The target is a neutral zinc metallopeptidase from Alphaproteobacteria.

Target sequence: MSALTSIAPSVDEMYLTAEKCFADLPEFMRKAAGDVRILVMDYAEDETLDEMQIDDALELTGLYVGIPLTLESVTNPSEYRPLVYLYRLPILFEWAARGDVTVEELVTHVFIHELGHHFGWSDEEMDAKLEEDD

Starting binder: SEEARMAEAARIKARIAVLIQMRQEFQEEGMSTLPRRTAGMFLHVFKKILRELSEVLPEVSYSGPDDEASALIRDEADRFSIQDIVNLFKRALQ

Here is the predicted structure of the unmutated complex.
């Protein structure tokens, strides 16, 4: 067994998983999401955790930042590009704790959940859609 | 089957290995200790995974709340070293 073998996906590998998830979306969803950006980081910055009132960085697996499509002005569209953060270490911690999903499945779940905010989906709607994909 | 059992054990061990790698990455970032709540979350997950492993590998011993992991929590320290927790579970895997 090689000591160089890593079993935890890197930030870059997790980004590629999220990009594949986006590419696999139906065309109408990809077009509606437009130029959404995906950023993978090990964990959220202190400022973000403070704003979310979260005490422990391991509690935040992802975050959507942007103006949902249902709120954009039709005459003055937002110049803010939507942004989906994925937080690698919280995701890996949740994966290890659960034990019943792959890392790819959990990354996909978190990504779709955050992207759903851009479409204006409620948490209940997102939960239902993610259960369908089970 | 023995092959299926060993494959499941390998998957369970991968979860522990990832948590150990997270500890190494925290140490590289200068975070050698964790707040008590975070250390408790790690300990809880490690204990869960070790229980799962002992169910498929009888040679793995897990004694529950009376082991060294429970003693670390009972110490009432505000912070735990992730290395102490990792060392405990490495010994349990021997």
């Amino acid at each position: 067994m090689s000591a160089l073998t890593s079993i935890a996906p890197s930030v870059d590998e997790m980004y590629l998983t999220a990009e594949k998830c986006f590419a696999d979306l139906p065309e109408f969803m990809r077009k509606a999401a437009g130029d959404v950006r995906i950023l993978v980081m090990d964990y959220a910055e202190d400022e973000t955790l403070d704003e979310m009132q979260i005490d422990d960085a391991l509690e935040l697996t992802g975050l959507y930042v942007g103006i949902p499509l249902t709120l954009e002005s039709v005459t003055n569209p937002s110049e803010y590009r939507p942004l989906v953060y994925l937080y690698r270490l919280p995701i890996l911690f949740e994966w290890a704790a659960r034990g019943d999903v792959t890392v790819e499945e959990l990354v996909t779940h978190v990504f779709i959940h955050e992207l759903g905010h851009h479409f204006g989906w409620s948490d209940e709607e997102m939960d239902a859609k993610l259960e369908e994909d089970d | 089957s023995e092959e299926a059992r060993m494959a499941e054990a390998a998957r369970i061990k991968a979860r522990i290995a990832v948590l150990i790698q997270m500890r190494q990455e925290f140490q590289e970032e200068g975070m050698s200790t964790l707040p008590r709540r975070t250390a408790g979350m790690f300990l809880h997950v490690f204990k869960k995974i070790l229980r799962e492993l002992s169910e498929v590998l009888p040679e793995v011993s897990y004694s529950g709340p009376d082991d060294e992991a429970s003693a670390l929590i009972r110490d009432e320290a505000d912070r735990f070293s992730i290395q102490d927790i990792v060392n405990l579970f490495k010994r349990a895997l021997q």

All structures here are computed, and the effects on binding are predictions drawn from them that no experiment has checked.

## Mutant 1: Met22→Trp

Met22→Trp, in the binder's first helix, ranks far lower than the starting design, our initial template. The methionine lies against the target's Leu89, Leu92 and Phe93, whereas the tryptophan mutant cannot be placed reliably. This hydrophobic patch probably accommodates a flexible chain more easily than a broad, rigid ring.

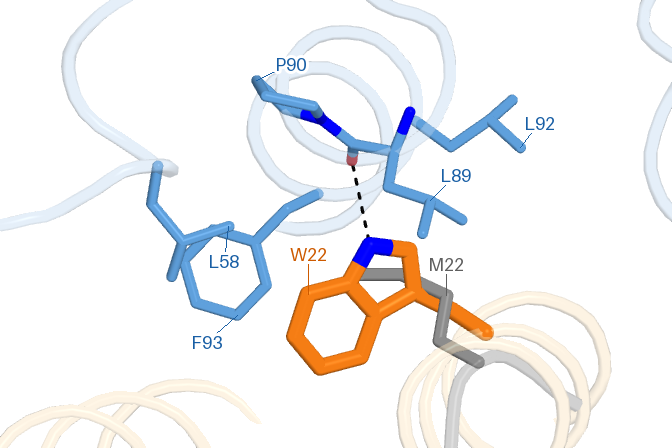
Met22→Trp, with the old side chain gray, the new one orange, and target residues including Leu89, Leu92 and Phe93 blue. Dashes in these pictures mark polar contacts in a single prediction; a bond that most other predictions lack is treated as absent in the text.

## Mutant 2: Val18→Ala

One turn earlier, Val18→Ala is a predicted loss. Valine reaches the target's Ile7, Ala8 and Trp95, while alanine keeps only Trp95. Trimming the branches likely leaves this nonpolar surface less well covered, and the template keeps its valine.

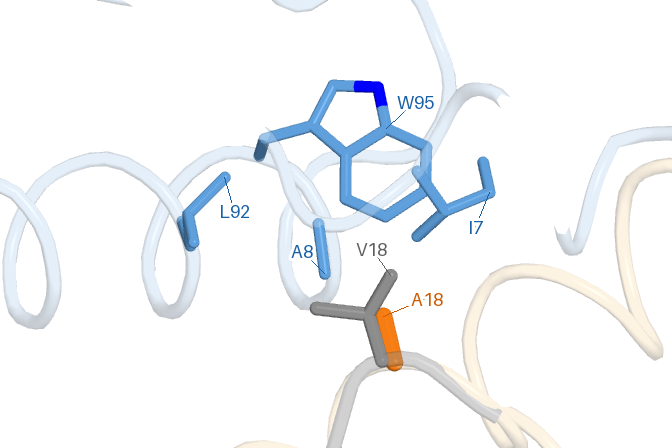
Val18→Ala beside target residues Ile7, Ala8, Leu92 and Trp95.

## Mutant 3: Arg15→Leu

Arg15→Leu, also in helix 1, is predicted to be very damaging. Arginine runs along the target's Trp95, Ala96 and Gly99 and hydrogen-bonds to the Ala96 backbone. Leucine offers hydrocarbon surface but no side-chain donor, which may be why no dependable complex emerges.

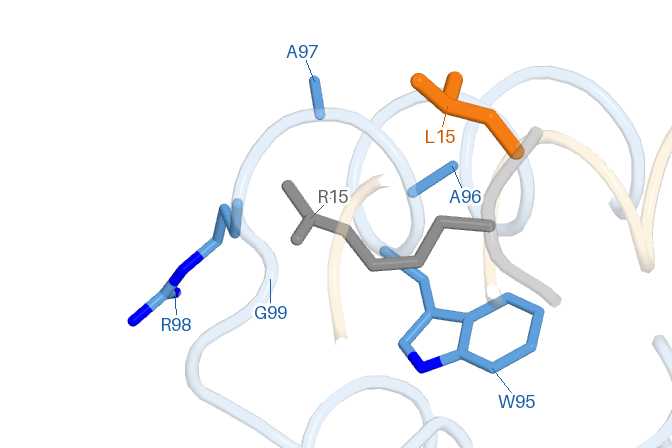
Arg15→Leu with the target segment from Trp95 to Gly99.

## Mutant 4: Arg15→Met

Arg15→Met ranks far below the template, and its position on the target is uncertain. Methionine better resembles arginine's long, flexible stem, yet it cannot donate the hydrogen bond to target Ala96 either. That suggests the charged tip matters.

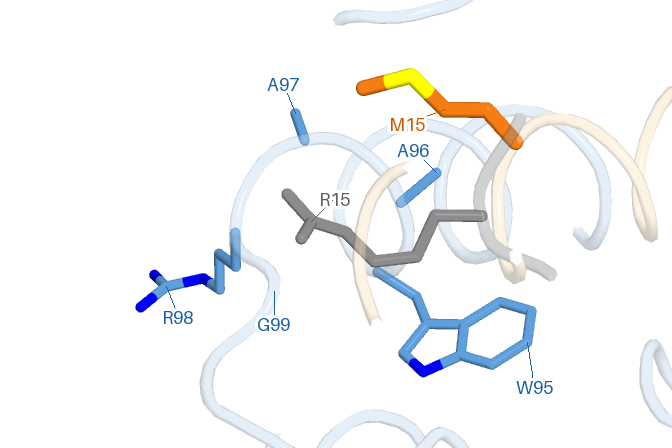
Arg15→Met near target residues Trp95, Ala96 and Gly99.

## Mutant 5: Ala10→Gly

Ala10→Gly, early in helix 1, is a predicted gain and becomes the new template. Neither residue makes a lasting contact with the target, so the interface does not explain the result. Nor does helix propensity, which normally favors alanine.

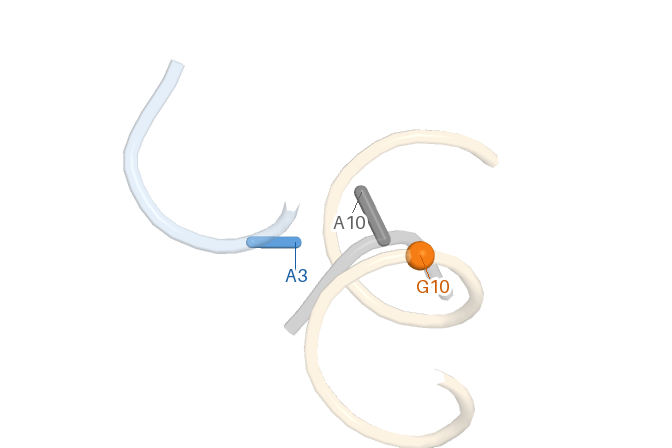
Ala10→Gly with target residue Ala3.

## Mutant 6: Arg15→Thr

On the Gly10 template, Arg15→Thr is expected to hurt badly, and the model finds no convincing way to seat the binder. Threonine can donate a hydrogen bond, but it is probably too short to replace arginine along the target's Trp95, Ala96 and Gly99.

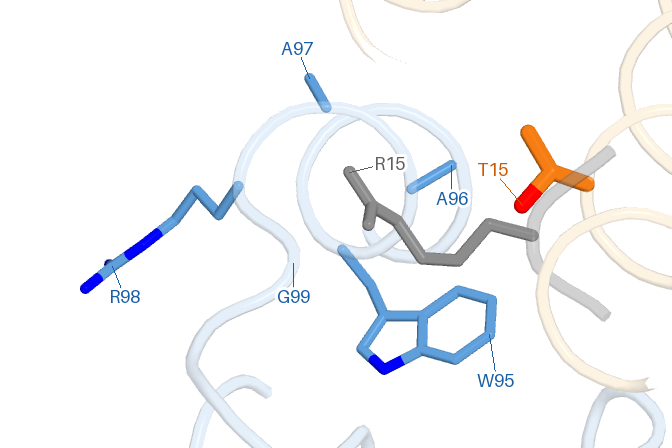
Arg15→Thr overlaid on the earlier design's pose, with target residues Trp95 to Gly99.

## Mutant 7: Glu25→His

Glu25→His, in helix 1, leaves the ranking about level and is not kept. Glutamate forms a salt bridge with target Arg88 and touches Leu89, but sits near the like-charged Asp42. Histidine only grazes the target's Ser2, Asp42 and Leu89, while binder Val18 and Gln21 pick up target Ile7, and binder Met22 meets target Leu4. These contacts and the relieved repulsion may offset the lost bridge.

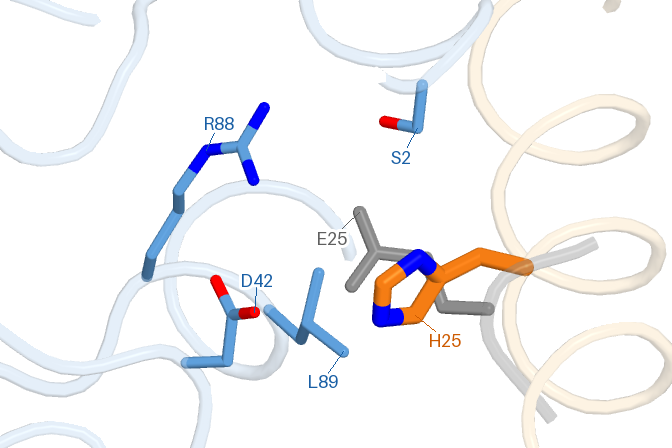
Glu25→His among target residues Ser2, Asp42, Arg88 and Leu89.

## Mutant 8: Gln21→Val

Gln21→Val is predicted to be tolerated, with no gain to carry forward. From helix 1, glutamine merely brushes the target's Ala8 and Arg88, whereas valine finds nonpolar partners in Ala3, Leu4 and Ile7. Binder Val18 also gains Ile7, and binder Glu25 leaves target Asp42 and hydrogen-bonds to the backbone of Ala3 and Leu4. The target's N-terminus may be too mobile to reward this extra contact.

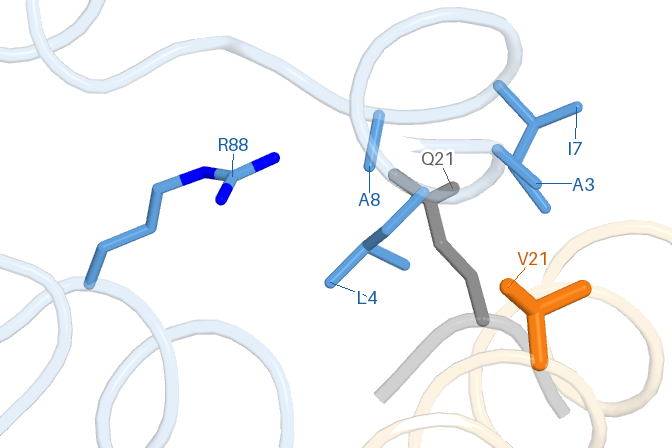
Gln21→Val with target residues Ala3, Leu4, Ile7, Ala8 and Arg88.

## Mutant 9: Met22→Trp

Met22→Trp, now alongside Gly10, is a large predicted loss. Here the tryptophan does settle, against target Leu58 and Leu89 with a hydrogen bond to the Leu89 backbone, but it gives up methionine's contacts with Leu92 and Phe93. Elsewhere, binder Met31 meets target Tyr43, and binder Lys48 loses its hydrogen bond to the target's Arg98 backbone. Poor fit of the ring remains the likely cause.

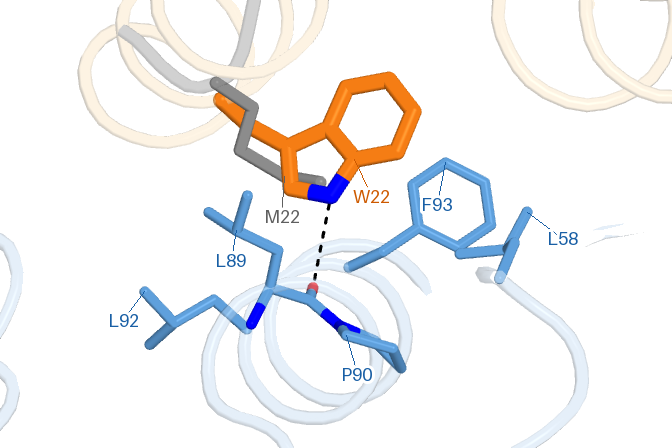
Met22→Trp with target residues Leu58, Leu89, Leu92 and Phe93.

## Mutant 10: Arg15→Leu

With Gly10 present, Arg15→Leu ranks far lower than the template and again yields no trustworthy arrangement. Whatever the glycine contributes, it apparently cannot make up for arginine's packing and backbone hydrogen bond around target Ala96.

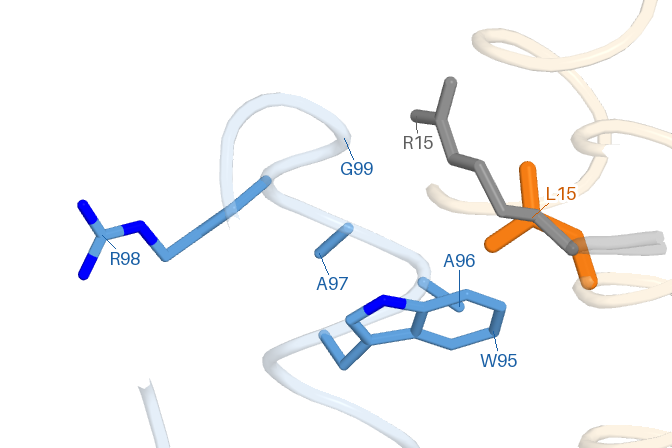
Arg15→Leu superimposed on the earlier design's pose, with target residues Trp95 to Gly99.

## Mutant 11: Met41→Lys

In the binder's second helix, Met41→Lys ranks about the same, so the template stands. Methionine rests on target Leu58 and Phe93. Lysine keeps Phe93, presumably through its hydrocarbon stem, and exchanges Leu58 for salt bridges with target Asp56 and Glu59. At this border between greasy and acidic surfaces, the trade seems even.

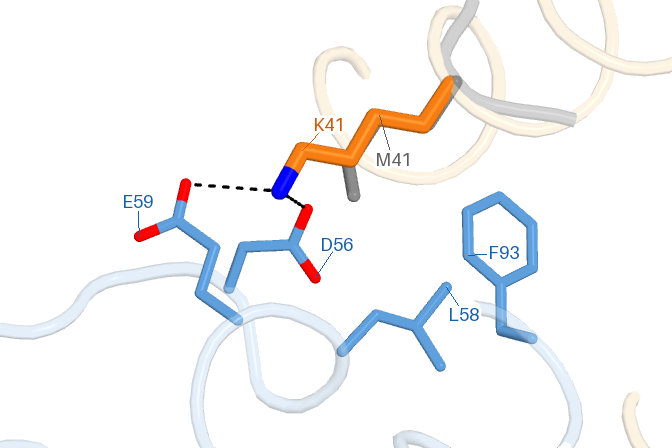
Met41→Lys with target residues Asp56, Leu58, Glu59 and Phe93.

## Mutant 12: Thr38→Lys

Thr38→Lys, a turn earlier in helix 2, is predicted to be severely damaging. Threonine hydrogen-bonds to target Asp56; with lysine, the binder's placement becomes doubtful. The charge ought to suit aspartate, so the trouble may be a long side chain where a compact hydroxyl fits.

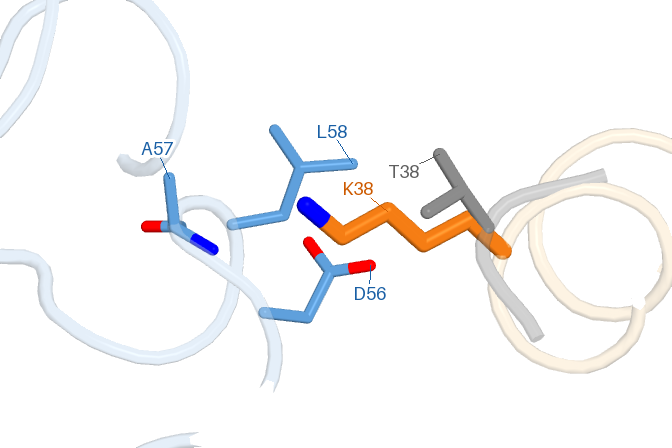
Thr38→Lys laid onto the earlier design's pose, with target residues Asp56, Ala57 and Leu58.

## Mutant 13: Gln21→Phe

The swap Gln21→Phe is expected neither to help nor to hurt, and is left behind. Like valine, phenylalanine replaces glutamine's glancing contacts with packing against target Ala3, Leu4 and Ile7. Binder Val18 gains Ile7, while binder Lys48 lets go of the target's Arg98 backbone. Covering the N-terminal patch again appears to count for little.

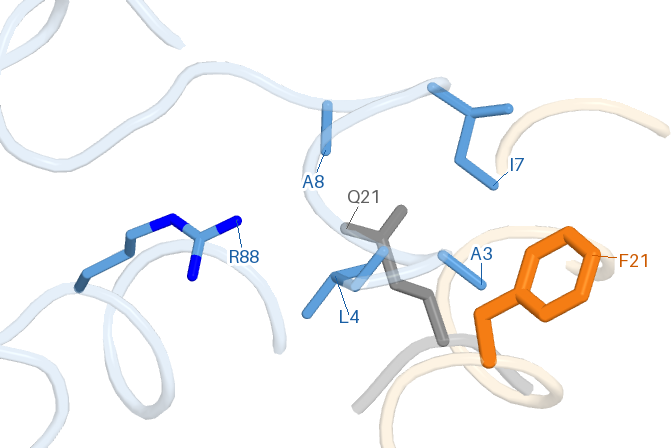
Gln21→Phe beside target residues Ala3, Leu4, Ile7, Ala8 and Arg88.

## Mutant 14: Met41→Ile

Met41→Ile brings a large predicted loss. Methionine's contacts with target Leu58 and Phe93 disappear, and isoleucine finds no stable replacement. Since lysine is tolerated here, a long, unbranched chain that reaches Phe93 seems more important than hydrophobicity alone.

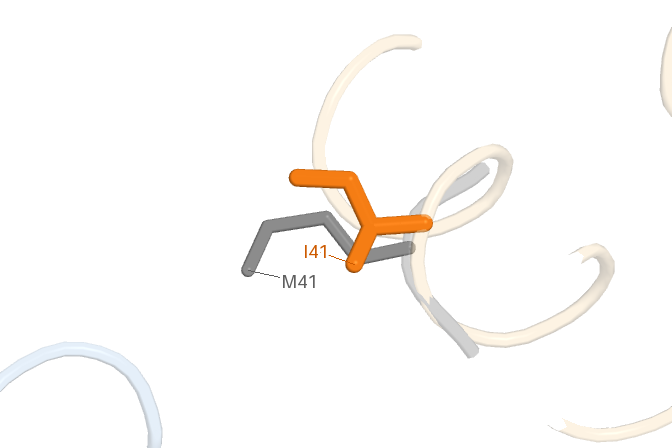
Met41→Ile with the old binder laid onto the new pose and no target residue near enough to draw.

## Mutant 15: Arg23→Leu

Arg23→Leu, in helix 1, ranks higher and joins Gly10 in the template. Neither side chain consistently touches the target. Binder Val18 gains target Ile7, but it does so in several neutral mutants too, so the contacts leave the improvement unexplained. An effect on the binder's own fold is possible.

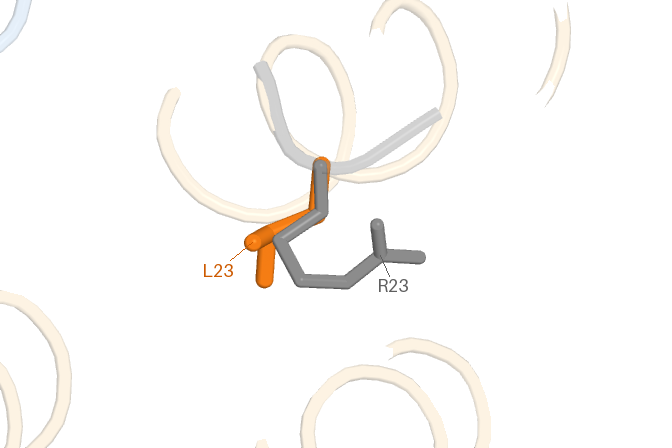
Arg23→Leu, with no target residue close enough to show.

## Mutant 16: Glu29→Ala

Against the Gly10 and Leu23 template, Glu29→Ala is predicted to be neutral and is not adopted. This helix 1 glutamate hydrogen-bonds to target Tyr43 but lies near the negative Asp42. Alanine has neither interaction, and binder Phe26 also loses target Leu89. Removing the repulsion plausibly balances the lost contacts.

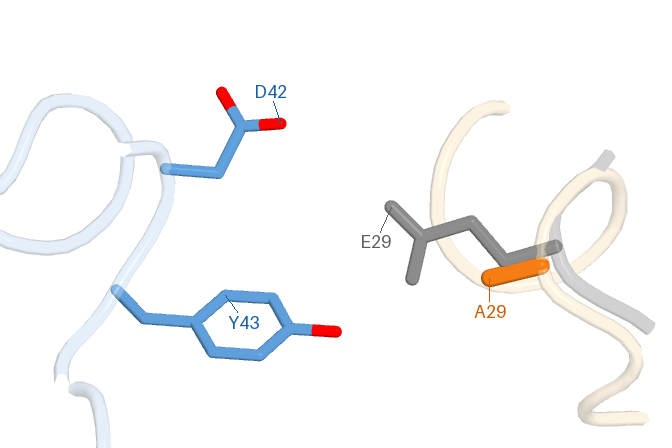
Glu29→Ala with target residues Asp42 and Tyr43.

## Mutant 17: Leu19→Phe

Leu19→Phe ranks roughly level with the template, which keeps its leucine. Both side chains extend from helix 1 onto target Phe93 and Ala96, although in the mutant binder Lys48 loses its hydrogen bond to the target's Arg98 backbone. There seems to be room for a ring but no advantage in one.

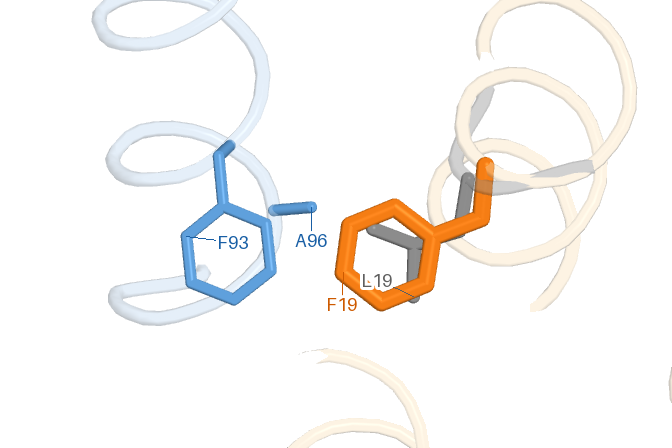
Leu19→Phe against target residues Phe93 and Ala96.

## What the target wants

The best design carries Ala10→Gly and Arg23→Leu. It ranks far higher than the start and has a confidently predicted interface, although neither new residue is in steady contact with the target.

Final binder: SEEARMAEAGRIKARIAVLIQMLQEFQEEGMSTLPRRTAGMFLHVFKKILRELSEVLPEVSYSGPDDEASALIRDEADRFSIQDIVNLFKRALQ

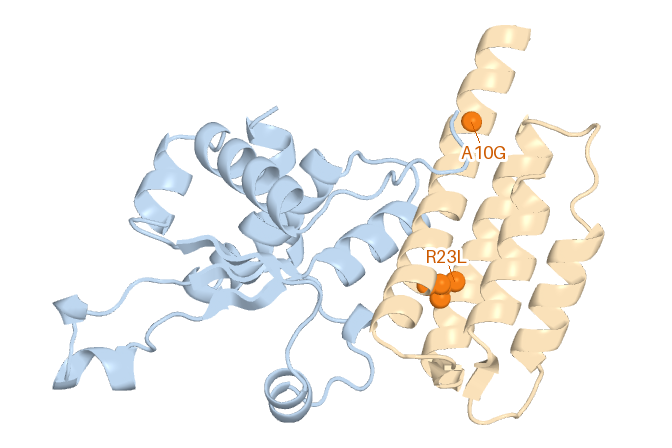
The final complex, with the target pale blue, the binder pale orange and the side chains changed from the start as orange spheres.

The predictions favor a binder that covers the target helix from Leu89 to Ala97, and nearby Leu58, with nonpolar side chains. Binder Val18, Leu19, Met22 and Phe26 supply these from helix 1, and Met41, Phe42 and Val45 from helix 2, though Phe26, Phe42 and Val45 are not varied here. Shape appears to matter: position 18 prefers valine to alanine, 19 accepts leucine or phenylalanine, 22 prefers flexible methionine to tryptophan, and 41 takes methionine or lysine but not isoleucine.

Around that core, the models favor keeping binder Arg15 against the target's Ala96 backbone and binder Thr38 against target Asp56. They argue against leucine, methionine or threonine at 15, and against lysine at 38 despite its complementary charge. Binder positions 21, 25 and 29 look more forgiving, but neither extra packing on the target's N-terminus nor removing an acid near its Asp42 brings a predicted gain.